The target was a DUF1653 domain-containing protein from Eubacteriales.

Target sequence: MRNGVYAVYKGKEYEAGRSVESNVIVLRSYNPNDVSKGFSLYKGIVYVKRVQRSELEEVYRISTFADYKGIKLRAMKEDRGKILLVGIVGDYRIFESLGMKMVDKGVYEKWVDKSDVTAIYEEKEPL

Starting minibinder: KISADDYFELYQVVSNFRDAAKEKGISEEEGLEILEEFLKDNSDFGIPPEAFEDIRNLFKRLWRQ

Predicted complex (target, then binder):
């Protein structure tokens, strides 16, 4: 599931830095094949490439949502037929009524069966 | 304290770092150090300095699951 800032660079989508105040954007990849495209491995974990904003075809934010028991929640991960739902903004009593657990101050989570989700959709905000 | 929108973006970044670090056999301590350094070095992420405590707590929580 996609949640964050993305950019299209030479016809491919990459994770990107959110700052729009810089002419330099850091692209992130977890695919070692991107080394052939000028990405460099950062300390053994992530492949990165610094590019000019002008080299990007698009920059946008993606947010993934799910409708669960009539409540719109953020959908953060899918794993083996389950969806991780996260609630932060809103009435905690609603989150608790959905059986969500507080995992950090003000942050509620629940893994649910994908079949119990009535819709999954993305919202795209051009940056 | 970070915004809800920033939390969701950071959740994705931290989750991907954790997965990659575990795949490479990197320790929790080293992985956290690398994540913090990466985010500090790449200020174009828009991460405010006060958010790093929240990021550390998130990383530790995801690592220990």
């Amino acid at each position: 599931m996609r949640n964050g800032v993305y950019a299209v660079y030479k016809g491919k989508e990459y994770e990107a830095g959110r700052s729009v105040e810089s002419n330099v954007i850091v692209l992130r990849s977890y695919n070692p094949n991107d080394v052939s495209k000028g990405f460099s491995l950062y300390k053994g974990i992530v492949y990165v490439k610094r590019v000019q904003r002008s080299e990007l075809e698009e920059v946008y934010r993606i947010s993934t949502f799910a409708d669960y028991k009539g409540i719109k929640l953020r959908a953060m991960k899918e794993d083996r037929g389950k969806i991780l739902l996260v609630g932060i903004v809103g009435d905690y009593r609603i989150f608790e009524s959905l059986g969500m657990k507080m995992v950090d101050k003000g942050v509620y989570e629940k893994w649910v069966d994908k079949s119990d989700v009535t819709a999954i959709y993305e919202e795209k905000e051009p940056l | 304290k970070i915004s809800a929108d920033d939390y969701f973006e950071l959740y994705q970044v931290v989750s991907n770092f954790r997965d990659a670090a575990k795949e490479k056999g990197i320790s929790e301590e080293e992985g956290l150090e690398i994540l913090e350094e990466f985010l500090k070095d790449n200020s174009d992420f828009g991460i405010p300095p006060e958010a790093f405590e929240d990021i550390r707590n998130l990383f530790k929580r995801l690592w220990r699951q």

All structures and changes in binding described here came from prediction, not from measurement.

## Ala20, Lys24 and Arg61

The first mutant changed binder Ala20 to Asp, Lys24 to Arg and Arg61 to Phe, and it ranked far lower than the starting design. Asp20 lay against target Tyr30 and Ile45, as alanine had, probably a costly place for a charge. Phe61 still touched target Val103 but lost the salt bridge to Glu109. Arg24 gained a hydrogen bond to the backbone of target Gly44, evidently too little to compensate.

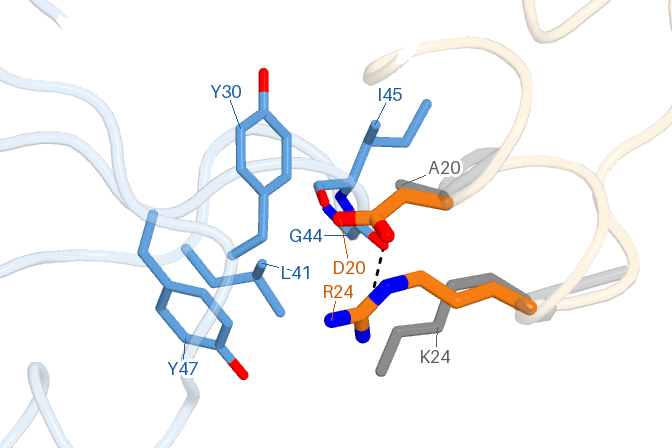
Ala20 to Asp and Lys24 to Arg near target Tyr30, Gly44 and Ile45, with old side chains gray, new ones orange and target residues blue. Each close-up shows one of several predicted models, with close polar atoms joined by dashes; the description keeps to bonds found in a majority of the models.

## Tyr11, Asn16 and Glu36

Tyr11 to Phe, Asn16 to Arg and Glu36 to Val were together predicted to improve binding. On the first helix, Phe11 kept the packing against target Met76 and Leu84, nonpolar partners with little use for a hydroxyl. Arg16 stayed against target Tyr30 and replaced a hydrogen bond to Glu15 with a salt bridge. Position 36 had no lasting target contact in either form. This mutant became the working design.

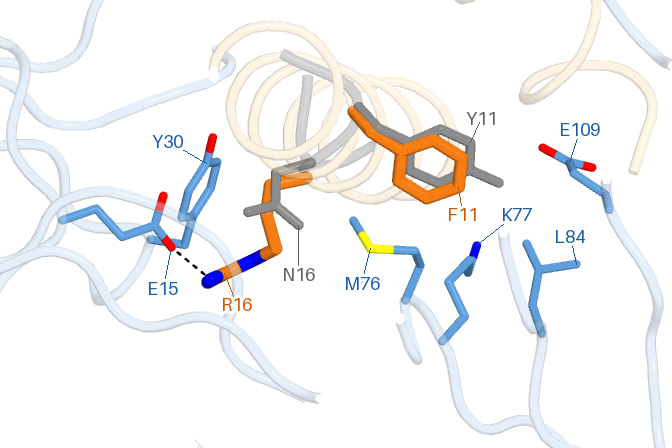
Tyr11 to Phe and Asn16 to Arg, with target Glu15, Tyr30, Met76 and Leu84.

## Pro48 and Asp54

Changing Pro48 to Asn and Asp54 to Val gave a predicted gain. Asp54, on the third helix, had sat close to target Asp104, so a neutral valine that only grazed that residue plausibly relieved a repulsion. Loop position 48 stayed off the target, though its substitution may also have contributed. Both were carried into the working design.

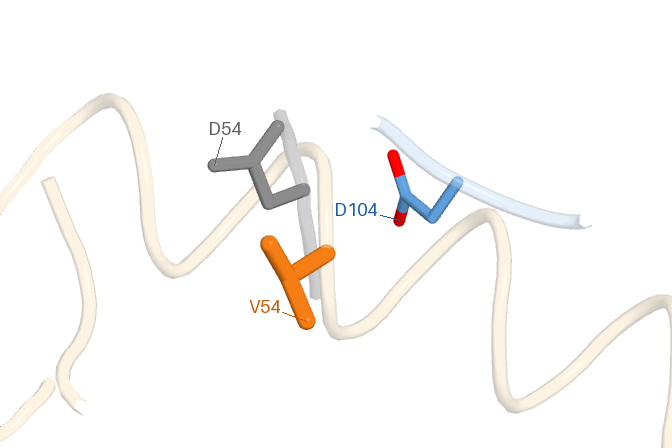
Asp54 to Val beside target Asp104.

## Phe8 and Asp44

With Phe8 to Asp and Asp44 to Ser, the ranking was essentially unchanged. Asp8 gave up the ring's contacts with target Val86 and Ile88 but formed a salt bridge to Arg74. In the loop, Ser44 exchanged a salt bridge with target Arg18 for a hydrogen bond between the backbones. Gains and losses may have cancelled, and neither substitution was kept.

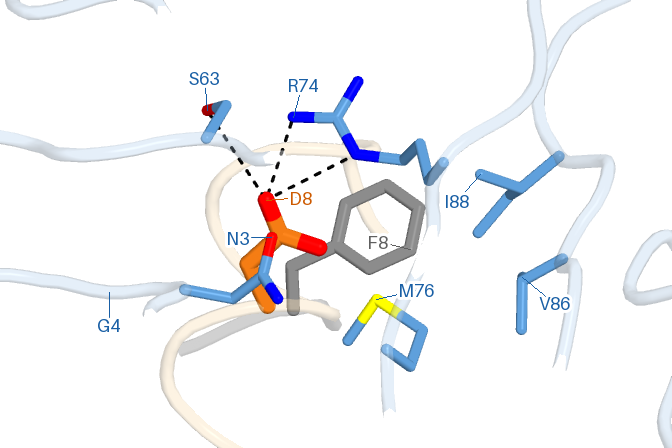
Phe8 to Asp among target Arg74, Met76, Val86 and Ile88.

## Tyr7 and Arg61

The mutant carrying Tyr7 to Ser and Arg61 to Asn ranked lower than the working design. Tyrosine had covered target Ile88 and Val107, whereas the small serine hardly reached Ile88. Asn61 lost both the packing on target Val103 and the salt bridge to Glu109. Either shortened side chain could have been responsible.

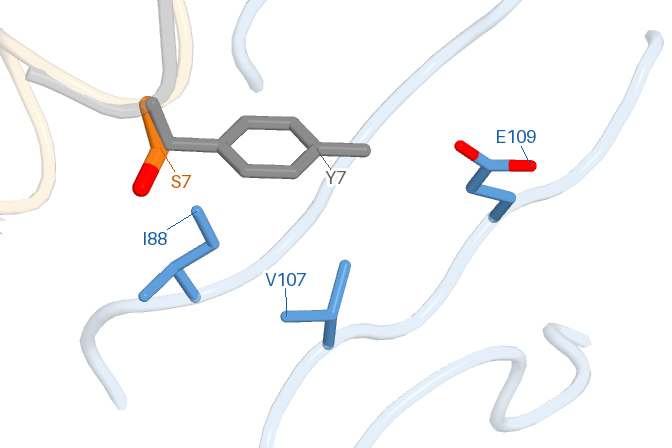
Tyr7 to Ser near target Ile88 and Val107.

## Arg16 and Ala21

Reverting Arg16 to Asn while changing Ala21 to Leu was computed to be neutral. Asn16 again hydrogen-bonded to target Glu15 and lay against Tyr30, while Leu21 made fuller contact with target Ile45 than alanine had. Either the salt bridge at position 16 mattered little or the added packing offset its loss. The working design stood.

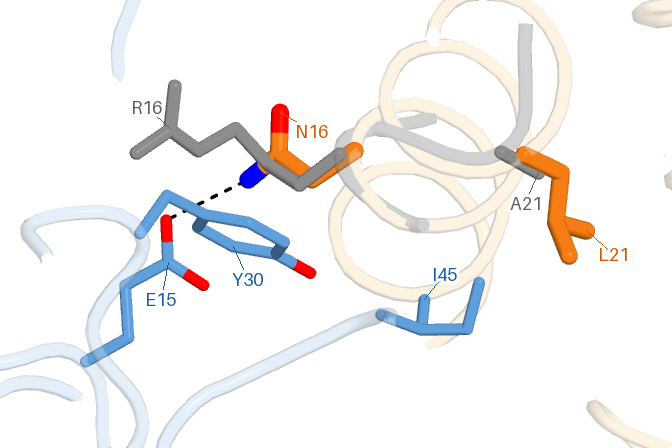
Arg16 to Asn and Ala21 to Leu, with target Glu15, Tyr30 and Ile45.

## Asp41, Asp44 and Arg61

Asp41 to Asn, Asp44 to Glu and Arg61 to Leu left predicted binding about level and were not adopted. Asn41 lost the hydrogen bond to target Tyr42, while Glu44 preserved the salt bridge to target Arg18 and added a backbone hydrogen bond. Leu61 retained contact with target Val103 without pairing with Glu109, so that salt bridge appeared dispensable in this combination.

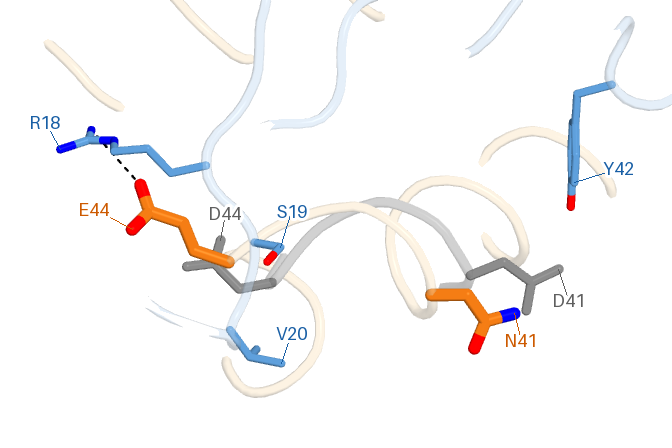
Asp44 to Glu and Asp41 to Asn, with target Arg18, Val20 and Tyr42.

## Lys24 and Phe38

No clear predicted change followed from Lys24 to Asn and Phe38 to Tyr. Asn24 hydrogen-bonded to the backbone of target Gly44, which lysine had only brushed. On the second helix, Tyr38 remained against target Arg28 and Tyr42 but lost Val46 and Val48, perhaps because its hydroxyl suited those nonpolar neighbors less well. Both substitutions were set aside.

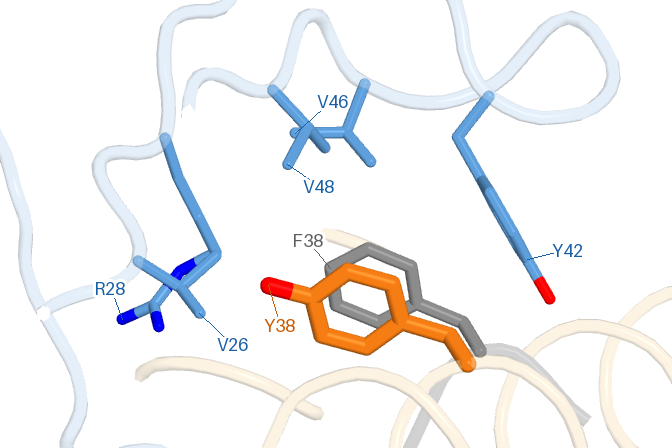
Phe38 to Tyr among target Arg28, Tyr42, Val46 and Val48.

## Phe8, Ala21 and Gln65

The combination of Phe8 to Tyr, Ala21 to Val and Gln65 to Asn ranked alongside the working design, which was retained. Tyr8 reproduced the phenylalanine's packing on target Arg74, Met76, Val86 and Ile88. Val21 settled against target Ile45, like leucine before it, again without a net predicted benefit. The terminal residue 65 only skimmed the target in either form.

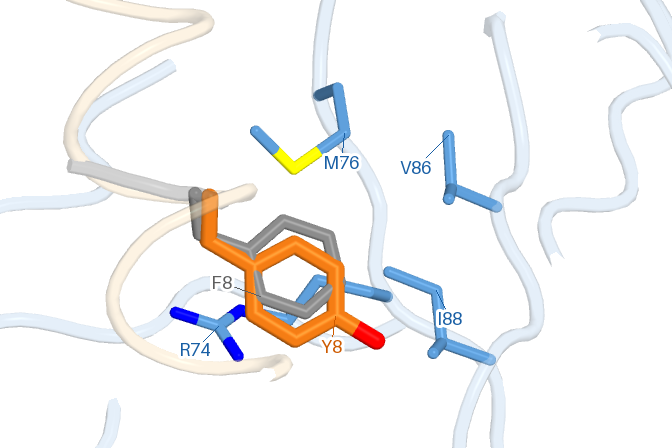
Phe8 to Tyr against target Arg74, Met76, Val86 and Ile88.

## Tyr7, Phe11 and Asp44

Tyr7 to Met, Phe11 to Ala and Asp44 to Tyr were predicted to impair binding. Met7 scarcely met target Ile88 and missed Val107, while Ala11 left target Met76, Lys77 and Leu84 largely uncovered. Tyr44 traded target Arg18 and Val20 for Gly17, Val26 and a hydrogen bond to Arg28. Removing two aromatic rings from the first helix was a likely cause, although the altered loop could not be excluded.

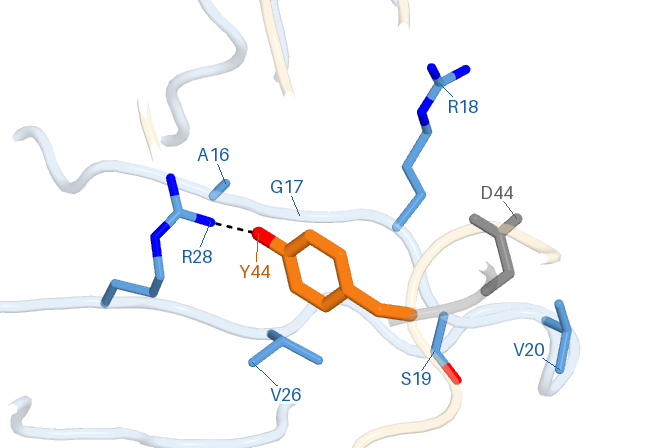
Asp44 to Tyr near target Gly17, Arg18, Val20, Val26 and Arg28.

## Asp5, Gln12 and Asp44

Predicted binding held roughly steady with Asp5 to Glu, Gln12 to Met and Asp44 to Leu. Glu5 switched its salt bridge from target Arg61 to Arg74. Met12 forfeited hydrogen bonds to target Tyr6 and Arg28 but reached Met76. Leu44 lay along target Arg18, Ser19 and Val20 and bonded to Arg18 through the backbone. Nonpolar packing seemingly stood in for the lost polar contacts, and the working design was unchanged.

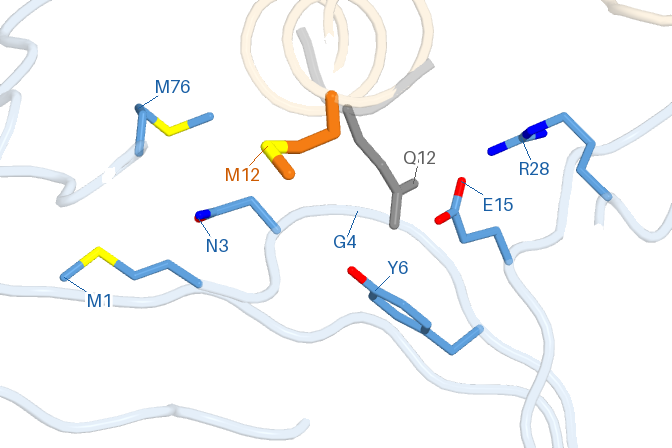
Gln12 to Met among target Asn3, Tyr6, Arg28 and Met76.

## Phe8 and Arg16

Pairing Phe8 to Tyr with Arg16 to Lys made no appreciable difference to the ranking, and neither was carried forward. Tyr8 once more occupied the same patch as phenylalanine. Lys16 kept the salt bridge to target Glu15 and the contact with Tyr30, as might be expected of another long, positive side chain.

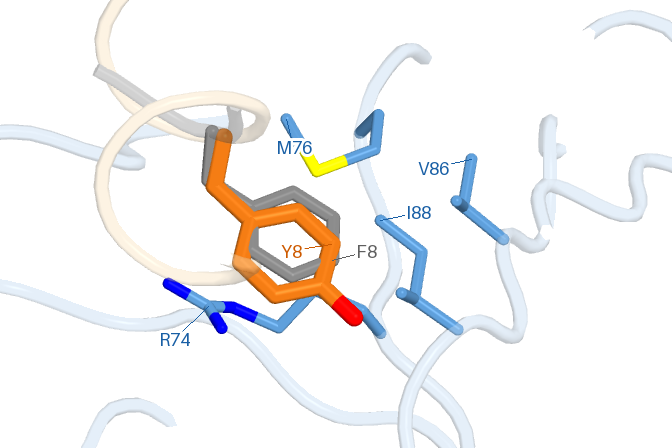
Phe8 to Tyr with target Arg74, Met76, Val86 and Ile88.

## Asn42, Asp44 and Glu53

Asn42 to Gln, Asp44 to Ser and Glu53 to Arg were computed to be favorable. The longer Gln42 stayed on target Val26 and hydrogen-bonded to Arg50. Ser44 lost the salt bridge to target Arg18 but bonded to its backbone through both main chain and side chain. Glu53 had made no persistent target contact, whereas Arg53 paired with Asp104, the acid that binder Asp54 had once faced. No single substitution could be credited, and all three entered the working design.

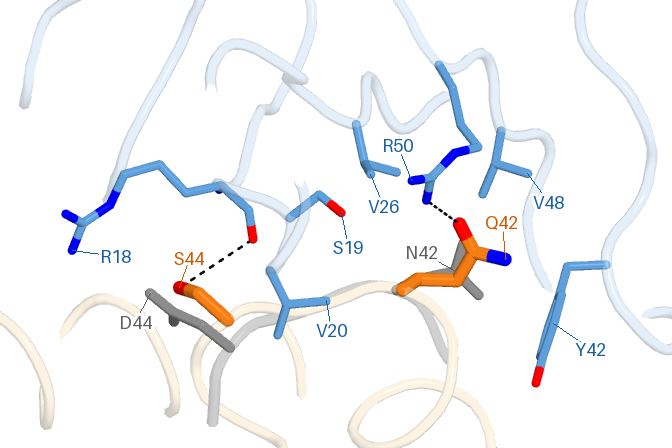
Asp44 to Ser and Asn42 to Gln, with target Arg18, Val20, Val26 and Arg50.

## Asp5, Glu9 and Leu62

A predicted loss accompanied Asp5 to Asn, Glu9 to Lys and Leu62 to Asp. Asn5 escaped the nearby negative charge of target Glu125 but surrendered its salt bridge to target Arg61. Lys9 touched target Val5, as glutamate had, and Asp62 gained a salt bridge to target Lys77. Making the first helix more positive near the target's arginines may have outweighed that new pair.

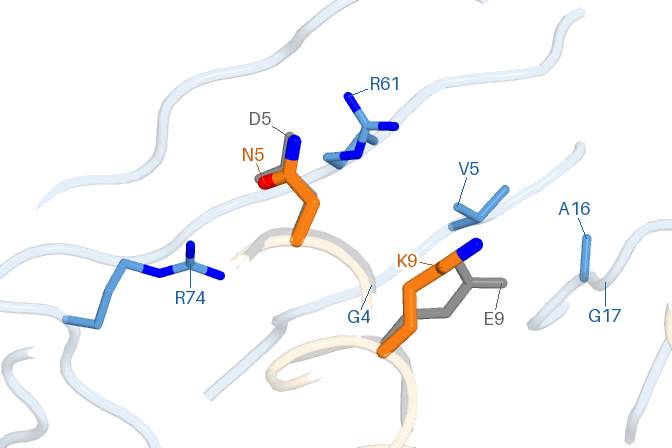
Glu9 to Lys and Asp5 to Asn, with target Val5, Arg61 and Arg74.

## Phe17, Lys24 and Ile34

Phe17 to Tyr, Lys24 to Pro and Ile34 to Arg brought a large predicted loss. Tyr17 still packed on target Ile45 and Val46. Pro24 lost the hydrogen bond that lysine had come to make with target Gly44, and proline may have distorted the first helix. Arg34 gained hydrogen bonds but stopped packing on target Tyr42, and it placed a positive charge against Lys43 and the nonpolar Ile45, probably a poor match for both.

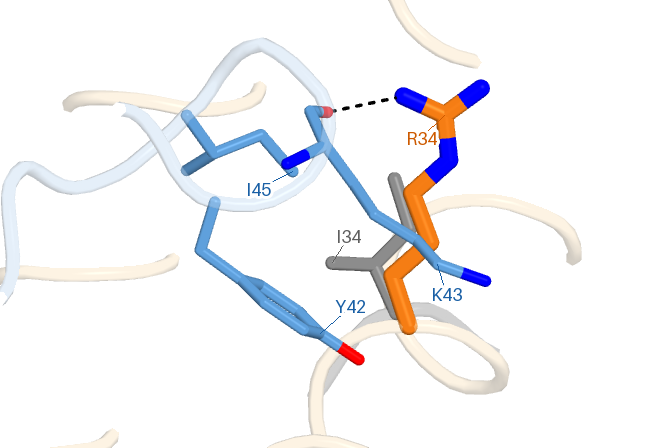
Ile34 to Arg beside target Tyr42, Lys43 and Ile45.

## Gln12, Phe17 and Ile34

The substitutions Gln12 to Tyr, Phe17 to Met and Ile34 to Gln were computed to be unfavorable. Tyr12 kept a hydrogen bond to target Tyr6 but not to Arg28. Met17 held target Ile45 and lost Val46, while Gln34, like arginine before it, no longer packed on target Tyr42. Thinner nonpolar cover around Ile45 was a plausible explanation.

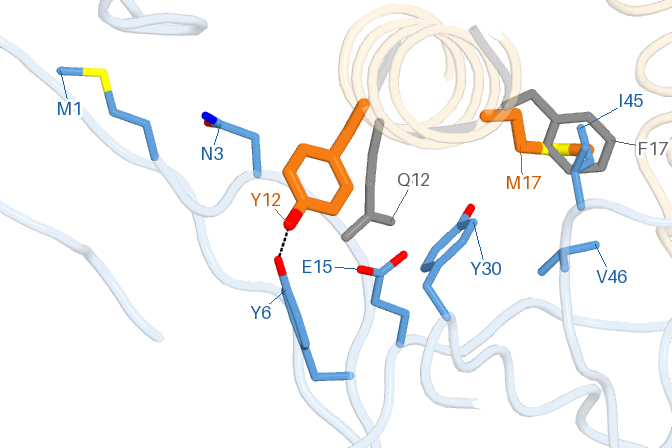
Gln12 to Tyr and Phe17 to Met, with target Tyr6, Glu15, Ile45 and Val46.

## Ala4, Glu9 and Arg61

With Ala4 to Val, Glu9 to Lys and Arg61 to Pro, the mutant ranked far lower. Val4 extended its packing from target Ile88 to Val89, and Lys9 again reversed the charge beside target Val5. Pro61 lost hold of target Val103 and Glu109. Lacking a backbone amide hydrogen, it may also have disrupted the third helix.

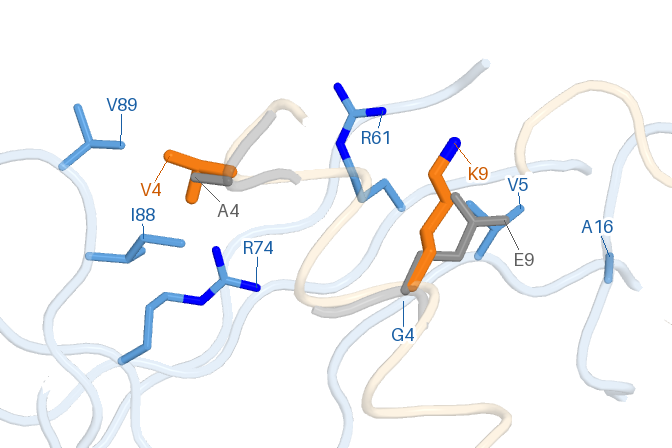
Glu9 to Lys and Ala4 to Val, with target Val5, Arg61, Ile88 and Val89.

## Ala4, Phe8 and Glu9

Ala4 to Met, Phe8 to Val and Glu9 to Arg were predicted to impair binding. Met4 added contacts with target Arg74 and Gly87. Val8 lost target Val86 and Ile88, as Asp8 had, but without a compensating salt bridge. Arg9 approached the like charge of target Arg61, which lost its pairing with binder Asp5, suggesting that repulsion contributed.

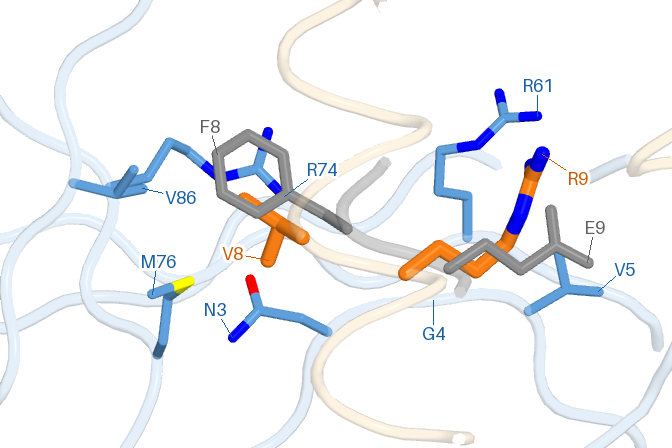
Phe8 to Val and Glu9 to Arg, with target Gly4, Arg61, Arg74, Met76 and Val86.

## What the predictions favored

The best design overall carried Phe11, Arg16, Val36, Gln42, Ser44, Asn48, Arg53 and Val54. It ranked far higher than the starting design, and its interface was predicted with confidence.

Final sequence: KISADDYFELFQVVSRFRDAAKEKGISEEEGLEILVEFLKDQSSFGINPEAFRVIRNLFKRLWRQ

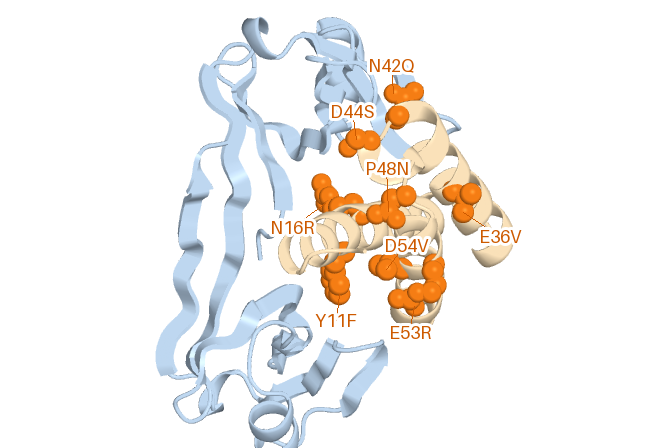
The final complex, with the target pale blue, the binder pale orange and side chains that differ from the start as orange spheres.

The predictions favored nonpolar cover on two target patches, although substitutions were always tested in groups. Binder Tyr7, Phe8 and Phe11 covered target Met76, Leu84, Val86, Ile88 and Val107. Rings suited positions 7 and 11, while position 8 also tolerated tyrosine or an aspartate paired with target Arg74. Binder Phe17, Ala20, Ile34 and Phe38 covered the patch around target Tyr42, Ile45 and Val46.

Around these patches, the favored design offered complementary polar groups: binder Asp5 for target Arg61, Arg16 for Glu15, Gln42 for Arg50, Ser44 for the Arg18 backbone, Arg61 for Glu109, and Arg53 with a neutral position 54 for Asp104. Binder positions 16 and 44 accepted several side chains.

The features to avoid were those found in lower-ranking mutants: a positive charge at binder position 9, charged or polar residues at 20 and 34, loss of the rings at 7 and 11, and proline within a helix. An extra hydrogen bond or salt bridge did not by itself ensure a predicted gain.